# Side-chain replacements in a minibinder against a molybdopterin synthase subunit

The target is the sulfur carrier subunit of molybdopterin synthase from an unclassified member of the Acidobacteriota.

Target sequence: MAPVSQTVRVKVLFFGRLKDVLGHSEEFLDLADASTIEELFALYAARIPELAKYRSSVVASRNEEFASWDTPLRSGDEVAFLPPVSGG

The starting design is a helical minibinder of 89 residues: NEEELKNLSPEERERRKRLALRVGRKLGIQLVSRMQNEKSEEAKNILKEHFKFSDKEIDSLFKKYPHPKDSDVKRIAGQVAVKFLMINL

Predicted complex (target, then binder):
């Protein structure tokens, strides 16, 4: 058997309106190895369609650094999603 | 979650404030790095769109720190962290 279906455990932080939409500010999640920030967000958007409309206006960070959506994740990573606040 | 009184406990509120300050400060450091590396327009856009800085606040910040030194980083990042906390209260 190849390396046991490797999973990575990440901490996910939601701020602003994303926190309100999700109902929680943080949680831990197990992901398939080599999952990207985009795939992580897509899991939430699949469960809560309202989140999908924020995708193009959200900025992501990994371990307190701004990160591209195609950034691969590792166990122990902390990913934060920051929504826009302009217009309010 | 019942034990946390549905996220209304004083301990949970304090933890959320500390989290917002920590994340805001660290992201603020990244924004000062952009100011130090000729990416001030990127920093201004992020501050405005994601940290709720007004145009006046941005103008004041960049006039005070036109060329941030490394010794300025924590002070600027602290201001960013406070704004981040305020929008996440």
């Amino acid at each position: 058997m190849a390396p046991v279906s490797q999973t990575v455990r990440v901490k996910v932080l939601f701020f602003g309106r994303l926190k309100d939409v999700l109902g929680h500010s943080e949680e831990f999640l197990d992901l398939a190895d080599a999952s990207t920030i985009e795939e992580l967000f897509a899991l939430y958007a699949a469960r809560i369609p309202e989140l999908a409309k924020y995708r193009s206006s959200v900025v992501a960070s990994r371990n307190e650094e701004f990160a591209s959506w195609d950034t691969p994740l590792r166990s122990g990573d902390e990913v934060a999603f920051l929504p826009p606040v302009s217009g309010g | 979650n019942e034990e946390e009184l549905k996220n209304l406990s004083p301990e949970e509120r304090e933890r959320r404030k500390r989290l917002a300050l920590r994340v805001g400060r660290k992201l603020g450091i990244q924004l000062v790095s952009r100011m130090q590396n000729e990416k001030s327009e990127e920093a201004k856009n992020i501050l405005k769109e994601h940290f709720k800085f007004s145009d006046k606040e941005i103008d004041s910040l960049f006039k005070k720190y036109p060329h941030p030194k490394d010794s300025d980083v924590k002070r600027i990042a602290g201001q960013v962290a406070v704004k981040f906390l305020m929008i996440n209260l």

The site on the target combines nonpolar strand residues (Leu13, Phe15, Val59, Leu82) with loops bearing Phe66, Pro84 and Val85. Its charged residues include Lys19, Glu26, Glu64, Glu65 and Glu78.

All structures and binding outcomes described here come from computation, not from measurement. Each round alters the parent, meaning the best design so far.

## Round 1: phenylalanine in place of His50

The binder's His50 lies against target Val59 and Pro84 and hydrogen-bonds to the backbone of Pro83. After the replacement, predicted affinity is lower. No reliable pose emerges, but phenylalanine cannot form that hydrogen bond, which may explain the loss.

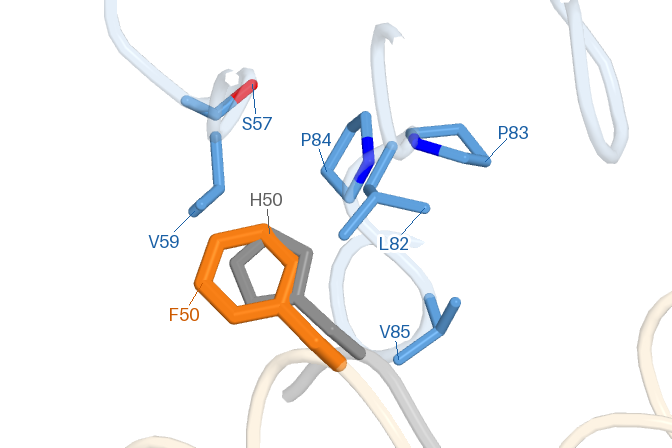
Phenylalanine (orange) in place of His50 (gray), with target residues (blue) including Val59, Pro83 and Pro84. In every panel, a dashed line is a polar contact in that particular model; a bond that most other predictions lack is treated as absent in the text.

## Round 2: phenylalanine in place of Glu49, threonine in place of Asn88

Binder Glu49 shares a backbone hydrogen bond with target Val85, while Asn88 touches target Phe15 and hydrogen-bonds to Gly16 and Lys19. The variant is predicted to lose affinity. Its placement is uncertain; threonine may be too short to reach Gly16, although either replacement could be responsible.

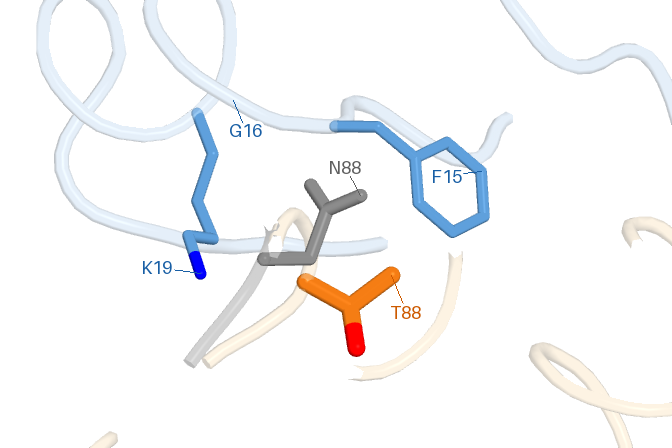
Threonine in place of Asn88, with target Phe15, Gly16 and Lys19.

## Round 3: tyrosine in place of Phe51

Phe51, in binder helix 3, rests on target Leu82. Tyrosine here yields a looser binder in the model. The complex is unresolved, but a hydroxyl plausibly suits this nonpolar contact poorly.

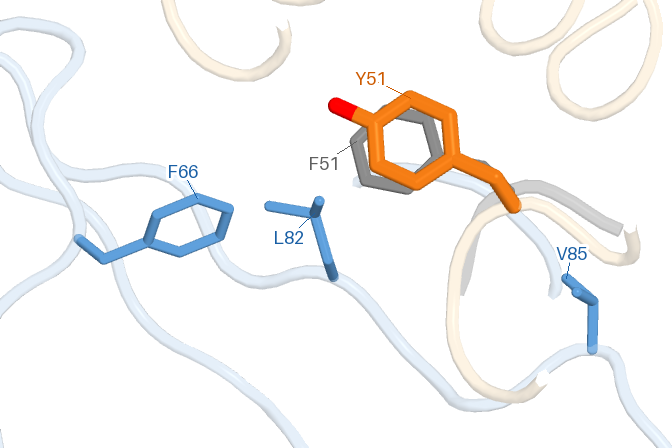
Tyrosine in place of Phe51, laid onto the parent's pose, with target Phe66, Leu82 and Val85.

## Round 4: proline in place of Arg22

Arg22, in binder helix 2, forms salt bridges with target Glu64 and Glu78, close to the target's positive Lys11. Proline is expected to leave the complex about as stable, and the parent is retained.

Proline only grazes Glu64, and binder Leu19 leaves target Leu13, but binder Arg15 gains a hydrogen bond to target Ser25 and binder Ile87 meets target Val85. These gains, with relief of charge repulsion, may offset the lost bridges.

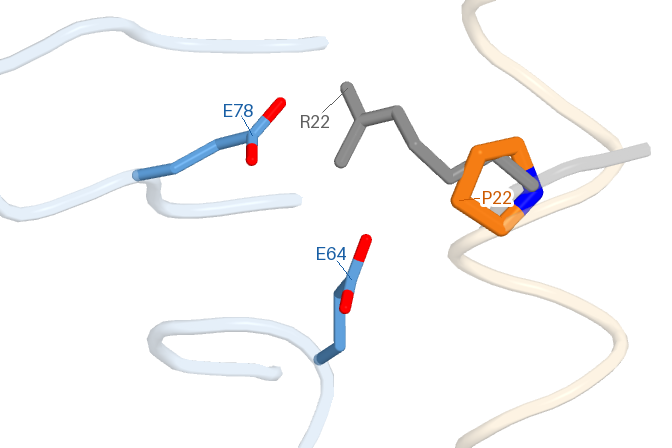
Proline in place of Arg22, with target Glu64 and Glu78.

## Round 5: phenylalanine in place of Gln30

Gln30, in binder helix 2, lies along target Glu65 and Phe66. With phenylalanine, computed affinity is lower. There is no dependable structure, though a large nonpolar ring may sit badly beside the glutamate.

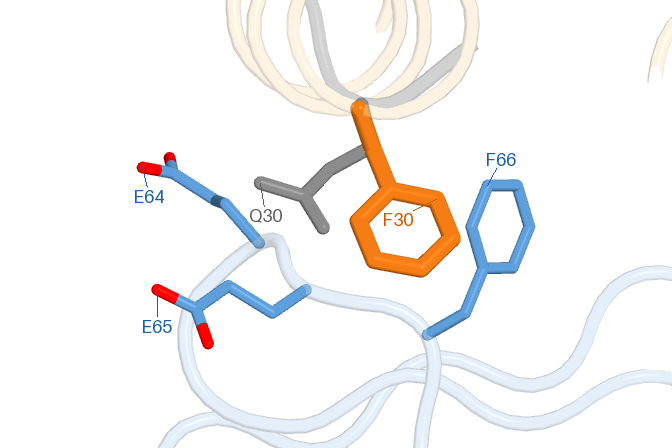
Phenylalanine in place of Gln30, laid onto the parent's pose, with target Glu64, Glu65 and Phe66.

## Round 6: phenylalanine in place of Lys52

Lys52, in a binder loop, contacts target Val85. The phenylalanine variant is expected to lose affinity. Its binding mode is unsettled; possibly the loop cannot accommodate a rigid ring.

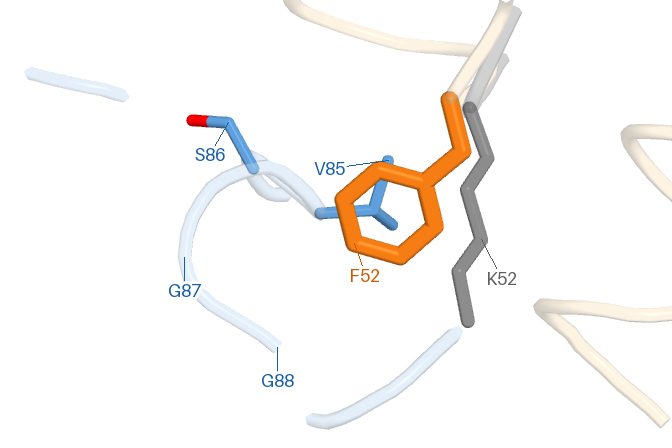
Phenylalanine in place of Lys52, laid onto the parent's pose, with target Val85 through Gly88.

## Round 7: valine in place of Leu19, arginine in place of Phe51

Binder Leu19 and Phe51 cover target Leu13 and Leu82, respectively. Together the replacements yield a looser predicted binder, with no trustworthy pose. Shorter reach at position 19 or charge against Leu82 could each be costly.

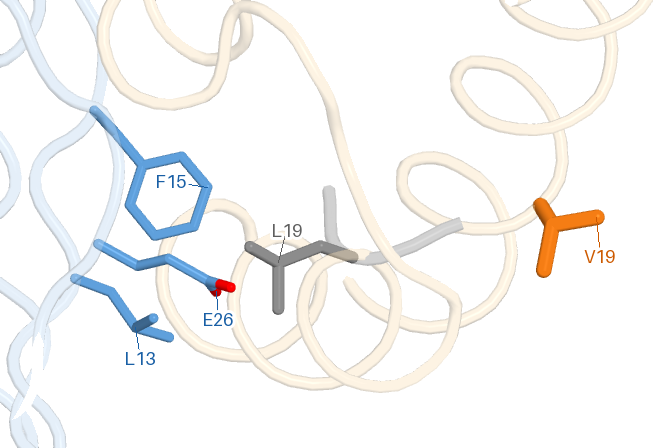
Valine in place of Leu19, laid onto the parent's pose, with target Leu13, Phe15 and Glu26.

## Round 8: lysine in place of Arg16, valine in place of Lys26

Binder Arg16 brushes target Ser25, and binder Lys26 lies against target Glu64. The pair is expected to weaken the complex. The geometry is uncertain and the effects inseparable, though valine removes a positive charge near Glu64 and favors helices less.

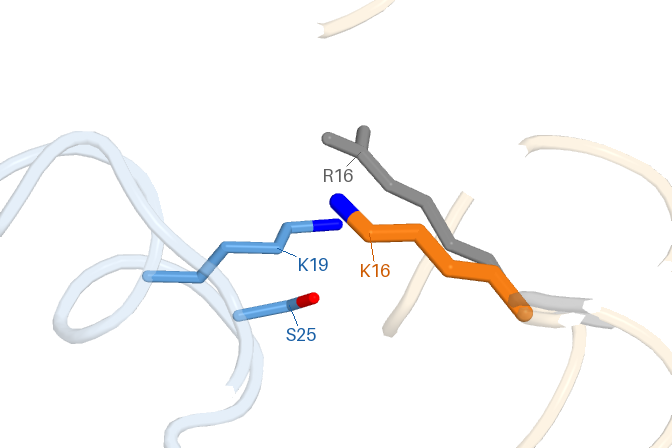
Lysine in place of Arg16, laid onto the parent's pose, with target Lys19 and Ser25.

## Round 9: phenylalanine in place of Leu31

Leu31, in binder helix 2, meets target Phe66. After this replacement, modelled affinity is lower. No clear pose results, so crowding by the larger ring is only a possible cause.

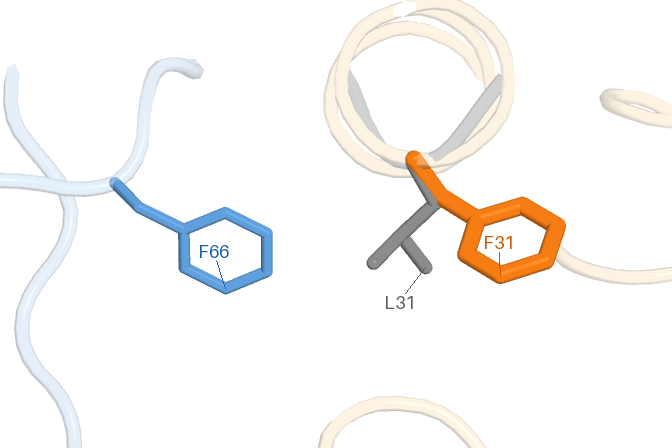
Phenylalanine in place of Leu31, with target Phe66.

## Round 10: tryptophan in place of Phe84

Phe84, in binder helix 5, spans target Phe15 and Leu82. The tryptophan variant is predicted to lose affinity. It cannot be placed reliably, perhaps because the indole exceeds the available space.

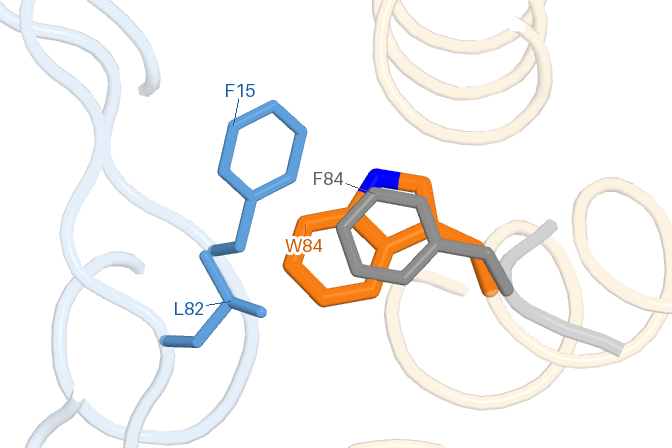
Tryptophan in place of Phe84, with target Phe15 and Leu82.

## Round 11: aspartate in place of Phe51

The parent's Phe51 still covers target Leu82. Aspartate yields a looser computed binder whose orientation is undetermined. Taken with the tyrosine and arginine variants, this suggests that the position needs a wholly nonpolar side chain.

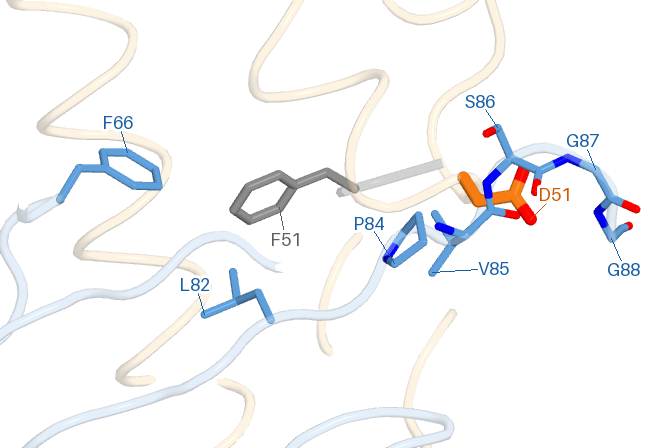
Aspartate in place of Phe51, laid onto the parent's pose, with target residues including Phe66, Leu82 and Val85.

## Round 12: valine in place of His50, serine in place of Asn88

Binder His50 and Asn88 hydrogen-bond to the target backbone at Pro83 and Gly16. These replacements are expected to weaken the complex. No firm structure assigns the cause, but valine has no polar side-chain group and serine may fall short.

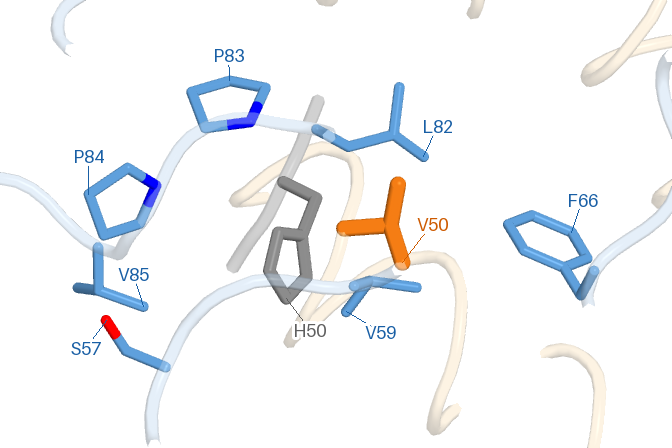
Valine in place of His50, with target residues including Val59, Pro83 and Pro84.

## Round 13: leucine in place of Ile46, glycine in place of Lys52

Ile46, in binder helix 3, contacts target Phe66, and the loop residue Lys52 contacts target Val85. After both replacements, predicted affinity is much higher, and this variant becomes the parent.

Leucine keeps the Phe66 contact, glycine scarcely reaches Val85, and binder Asn88 loses its backbone hydrogen bond to target Lys19. The contacts thus do not explain the gain. Leucine may stabilize the helix, or glycine may let the loop turn more easily, but neither is tested alone.

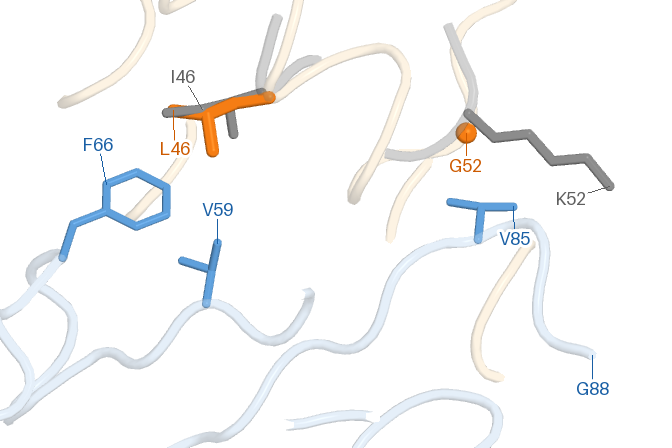
Leucine in place of Ile46 and glycine in place of Lys52, with target Val59, Phe66, Val85 and Gly88.

## Round 14: tyrosine in place of Leu27, phenylalanine in place of Asn88

Binder Leu27 nestles among target Ser61, Glu65, Phe66 and Leu82, while Asn88 touches target Phe15 and bonds to the Gly16 backbone. The variant is predicted to lose much affinity.

The binder shifts. Tyrosine hydrogen-bonds to Ser61 and exchanges Glu65 for target Glu64; phenylalanine keeps Phe15 and bonds through its backbone to target Lys19, but loses Gly16. Added bulk at either position, or that lost bond, may outweigh the new contacts.

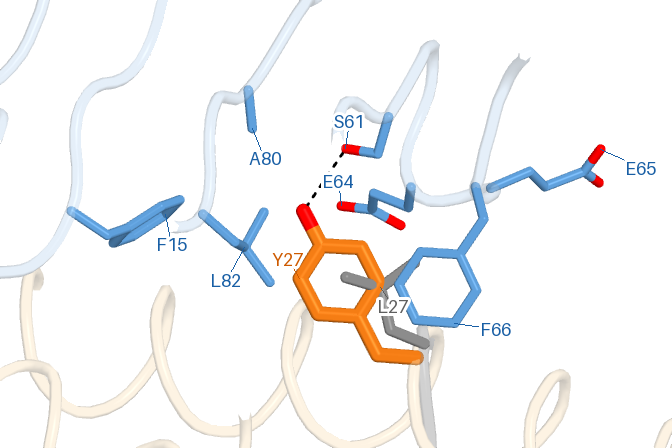
Tyrosine in place of Leu27, with target residues including Ser61, Glu64, Phe66 and Leu82.

## Round 15: phenylalanine in place of Arg34

Arg34, in binder helix 2, makes only glancing contact with target Phe66. Phenylalanine yields a far looser binder in the model, without a credible pose. So slight a contact does not explain so large a loss.

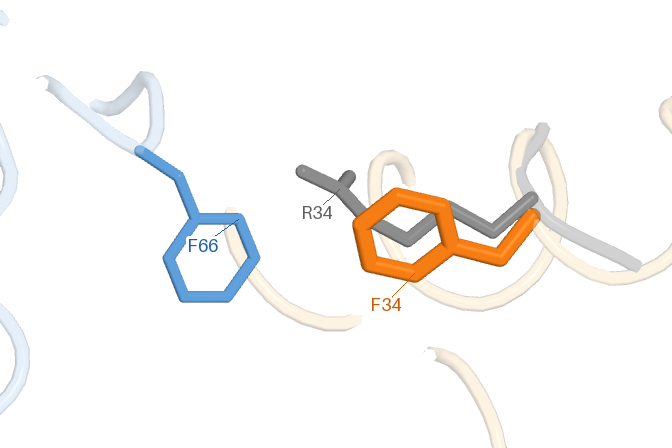
Phenylalanine in place of Arg34, laid onto the parent's pose, with target Phe66.

## Round 16: phenylalanine in place of Leu31, methionine in place of Arg34

Binder Leu31 rests against target Phe66, which Arg34 just reaches. The pair is expected to weaken the complex greatly. Neither new residue holds a consistent target contact. This agrees with rounds 9 and 15 and suggests that both original residues matter.

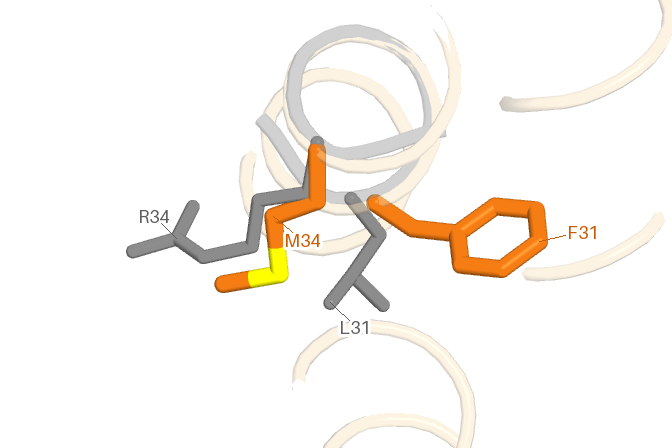
Phenylalanine in place of Leu31 and methionine in place of Arg34, with the parent laid onto the new pose.

## Round 17: arginine in place of Leu46

Binder Leu46 sits against target Phe66. With arginine, computed affinity is lower. The new side chain finds no lasting partner and the binder moves: its Arg15 and Leu19 reach target Glu64, its Leu27 reaches target Val59, and its Phe84 leaves target Phe15. A charged residue probably cannot supply the nonpolar packing around Phe66.

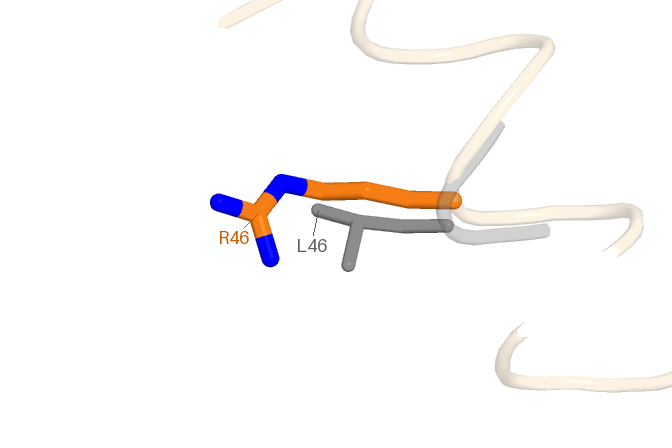
Arginine in place of Leu46, with the parent laid onto the new pose.

## Round 18: glutamate in place of Arg16

In the current parent, Arg16 of helix 2 hydrogen-bonds to target Ser25. The glutamate variant is predicted to gain affinity and becomes the parent.

In a shifted pose, glutamate keeps the Ser25 bond and adds a salt bridge to target Lys19, while binder Asn88 recovers its backbone bond to that lysine. Charge complementarity is the likely reason, and the lysine of round 8 could not offer it.

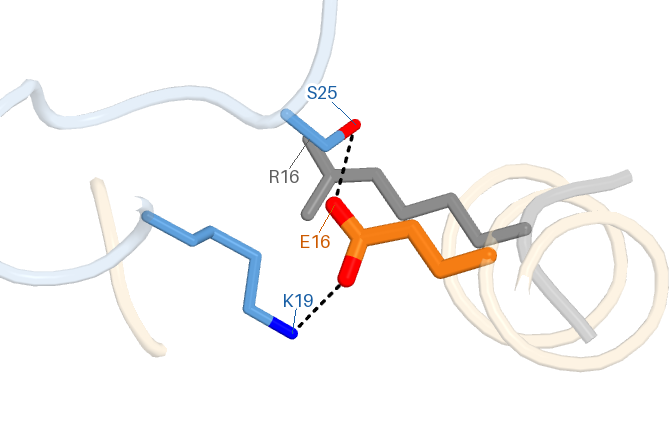
Glutamate in place of Arg16, with target Lys19 and Ser25.

## Round 19: phenylalanine in place of Leu19

Binder Leu19 now lies across target Leu13 and Phe15. Phenylalanine yields a far looser predicted binder. The ring keeps Phe15 but trades Leu13 for target Glu26. Elsewhere, binder Gln30 bonds to the target's Glu64 backbone and binder Ile87 meets target Val85. Exchanging a nonpolar partner for a charged one may cost more than these additions return.

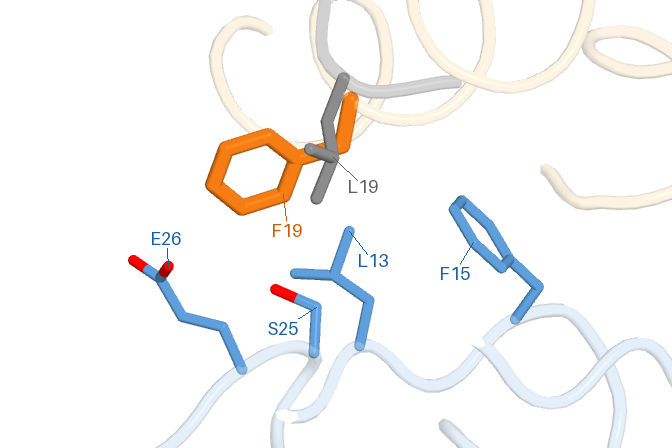
Phenylalanine in place of Leu19, with target Leu13, Phe15, Ser25 and Glu26.

## The resulting design and the target's preferences

The best design of the series is that of round 18, which carries Glu16, Leu46 and Gly52. It is predicted to bind far better than the start, with a confidently modelled interface.

Final sequence: NEEELKNLSPEEREREKRLALRVGRKLGIQLVSRMQNEKSEEAKNLLKEHFGFSDKEIDSLFKKYPHPKDSDVKRIAGQVAVKFLMINL

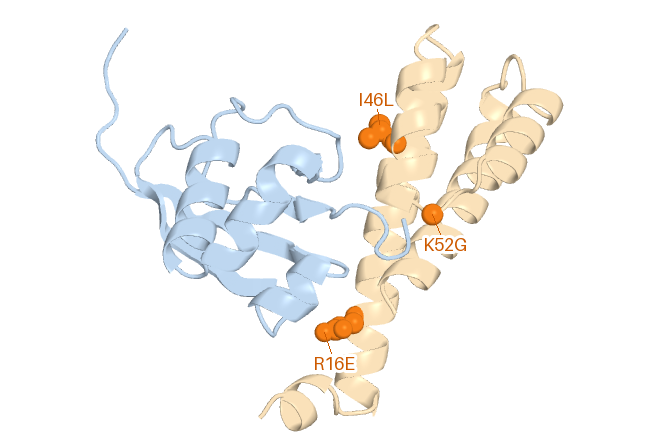
The final complex, with the target pale blue, the binder pale orange and side chains that differ from the start as orange spheres.

The predictions favor a closely fitted nonpolar center. Binder Leu19, Val23 and Phe84 cover target Phe15, while binder Leu27, Leu31, Leu46 and Phe51 surround target Phe66. Leu27, Phe51 and Phe84 also share target Leu82.

Around this center, they favor polar binder residues: His50 and Asn88 for hydrogen bonds to the target backbone, Gln30 beside target Glu65, and an acid at position 16 facing target Lys19. Leu46 and Gly52 are favored as a pair. Arg34 appears worth keeping despite its marginal contact, whereas the salt bridges of Arg22 seem dispensable in the starting design.

The predictions disfavor polar or charged groups at binder position 51, arginine at 46, and new or larger aromatic rings at 19, 30, 31, 34, 50, 52 and 84. At this site, matching shape and charge appears to count for more than adding hydrophobic bulk.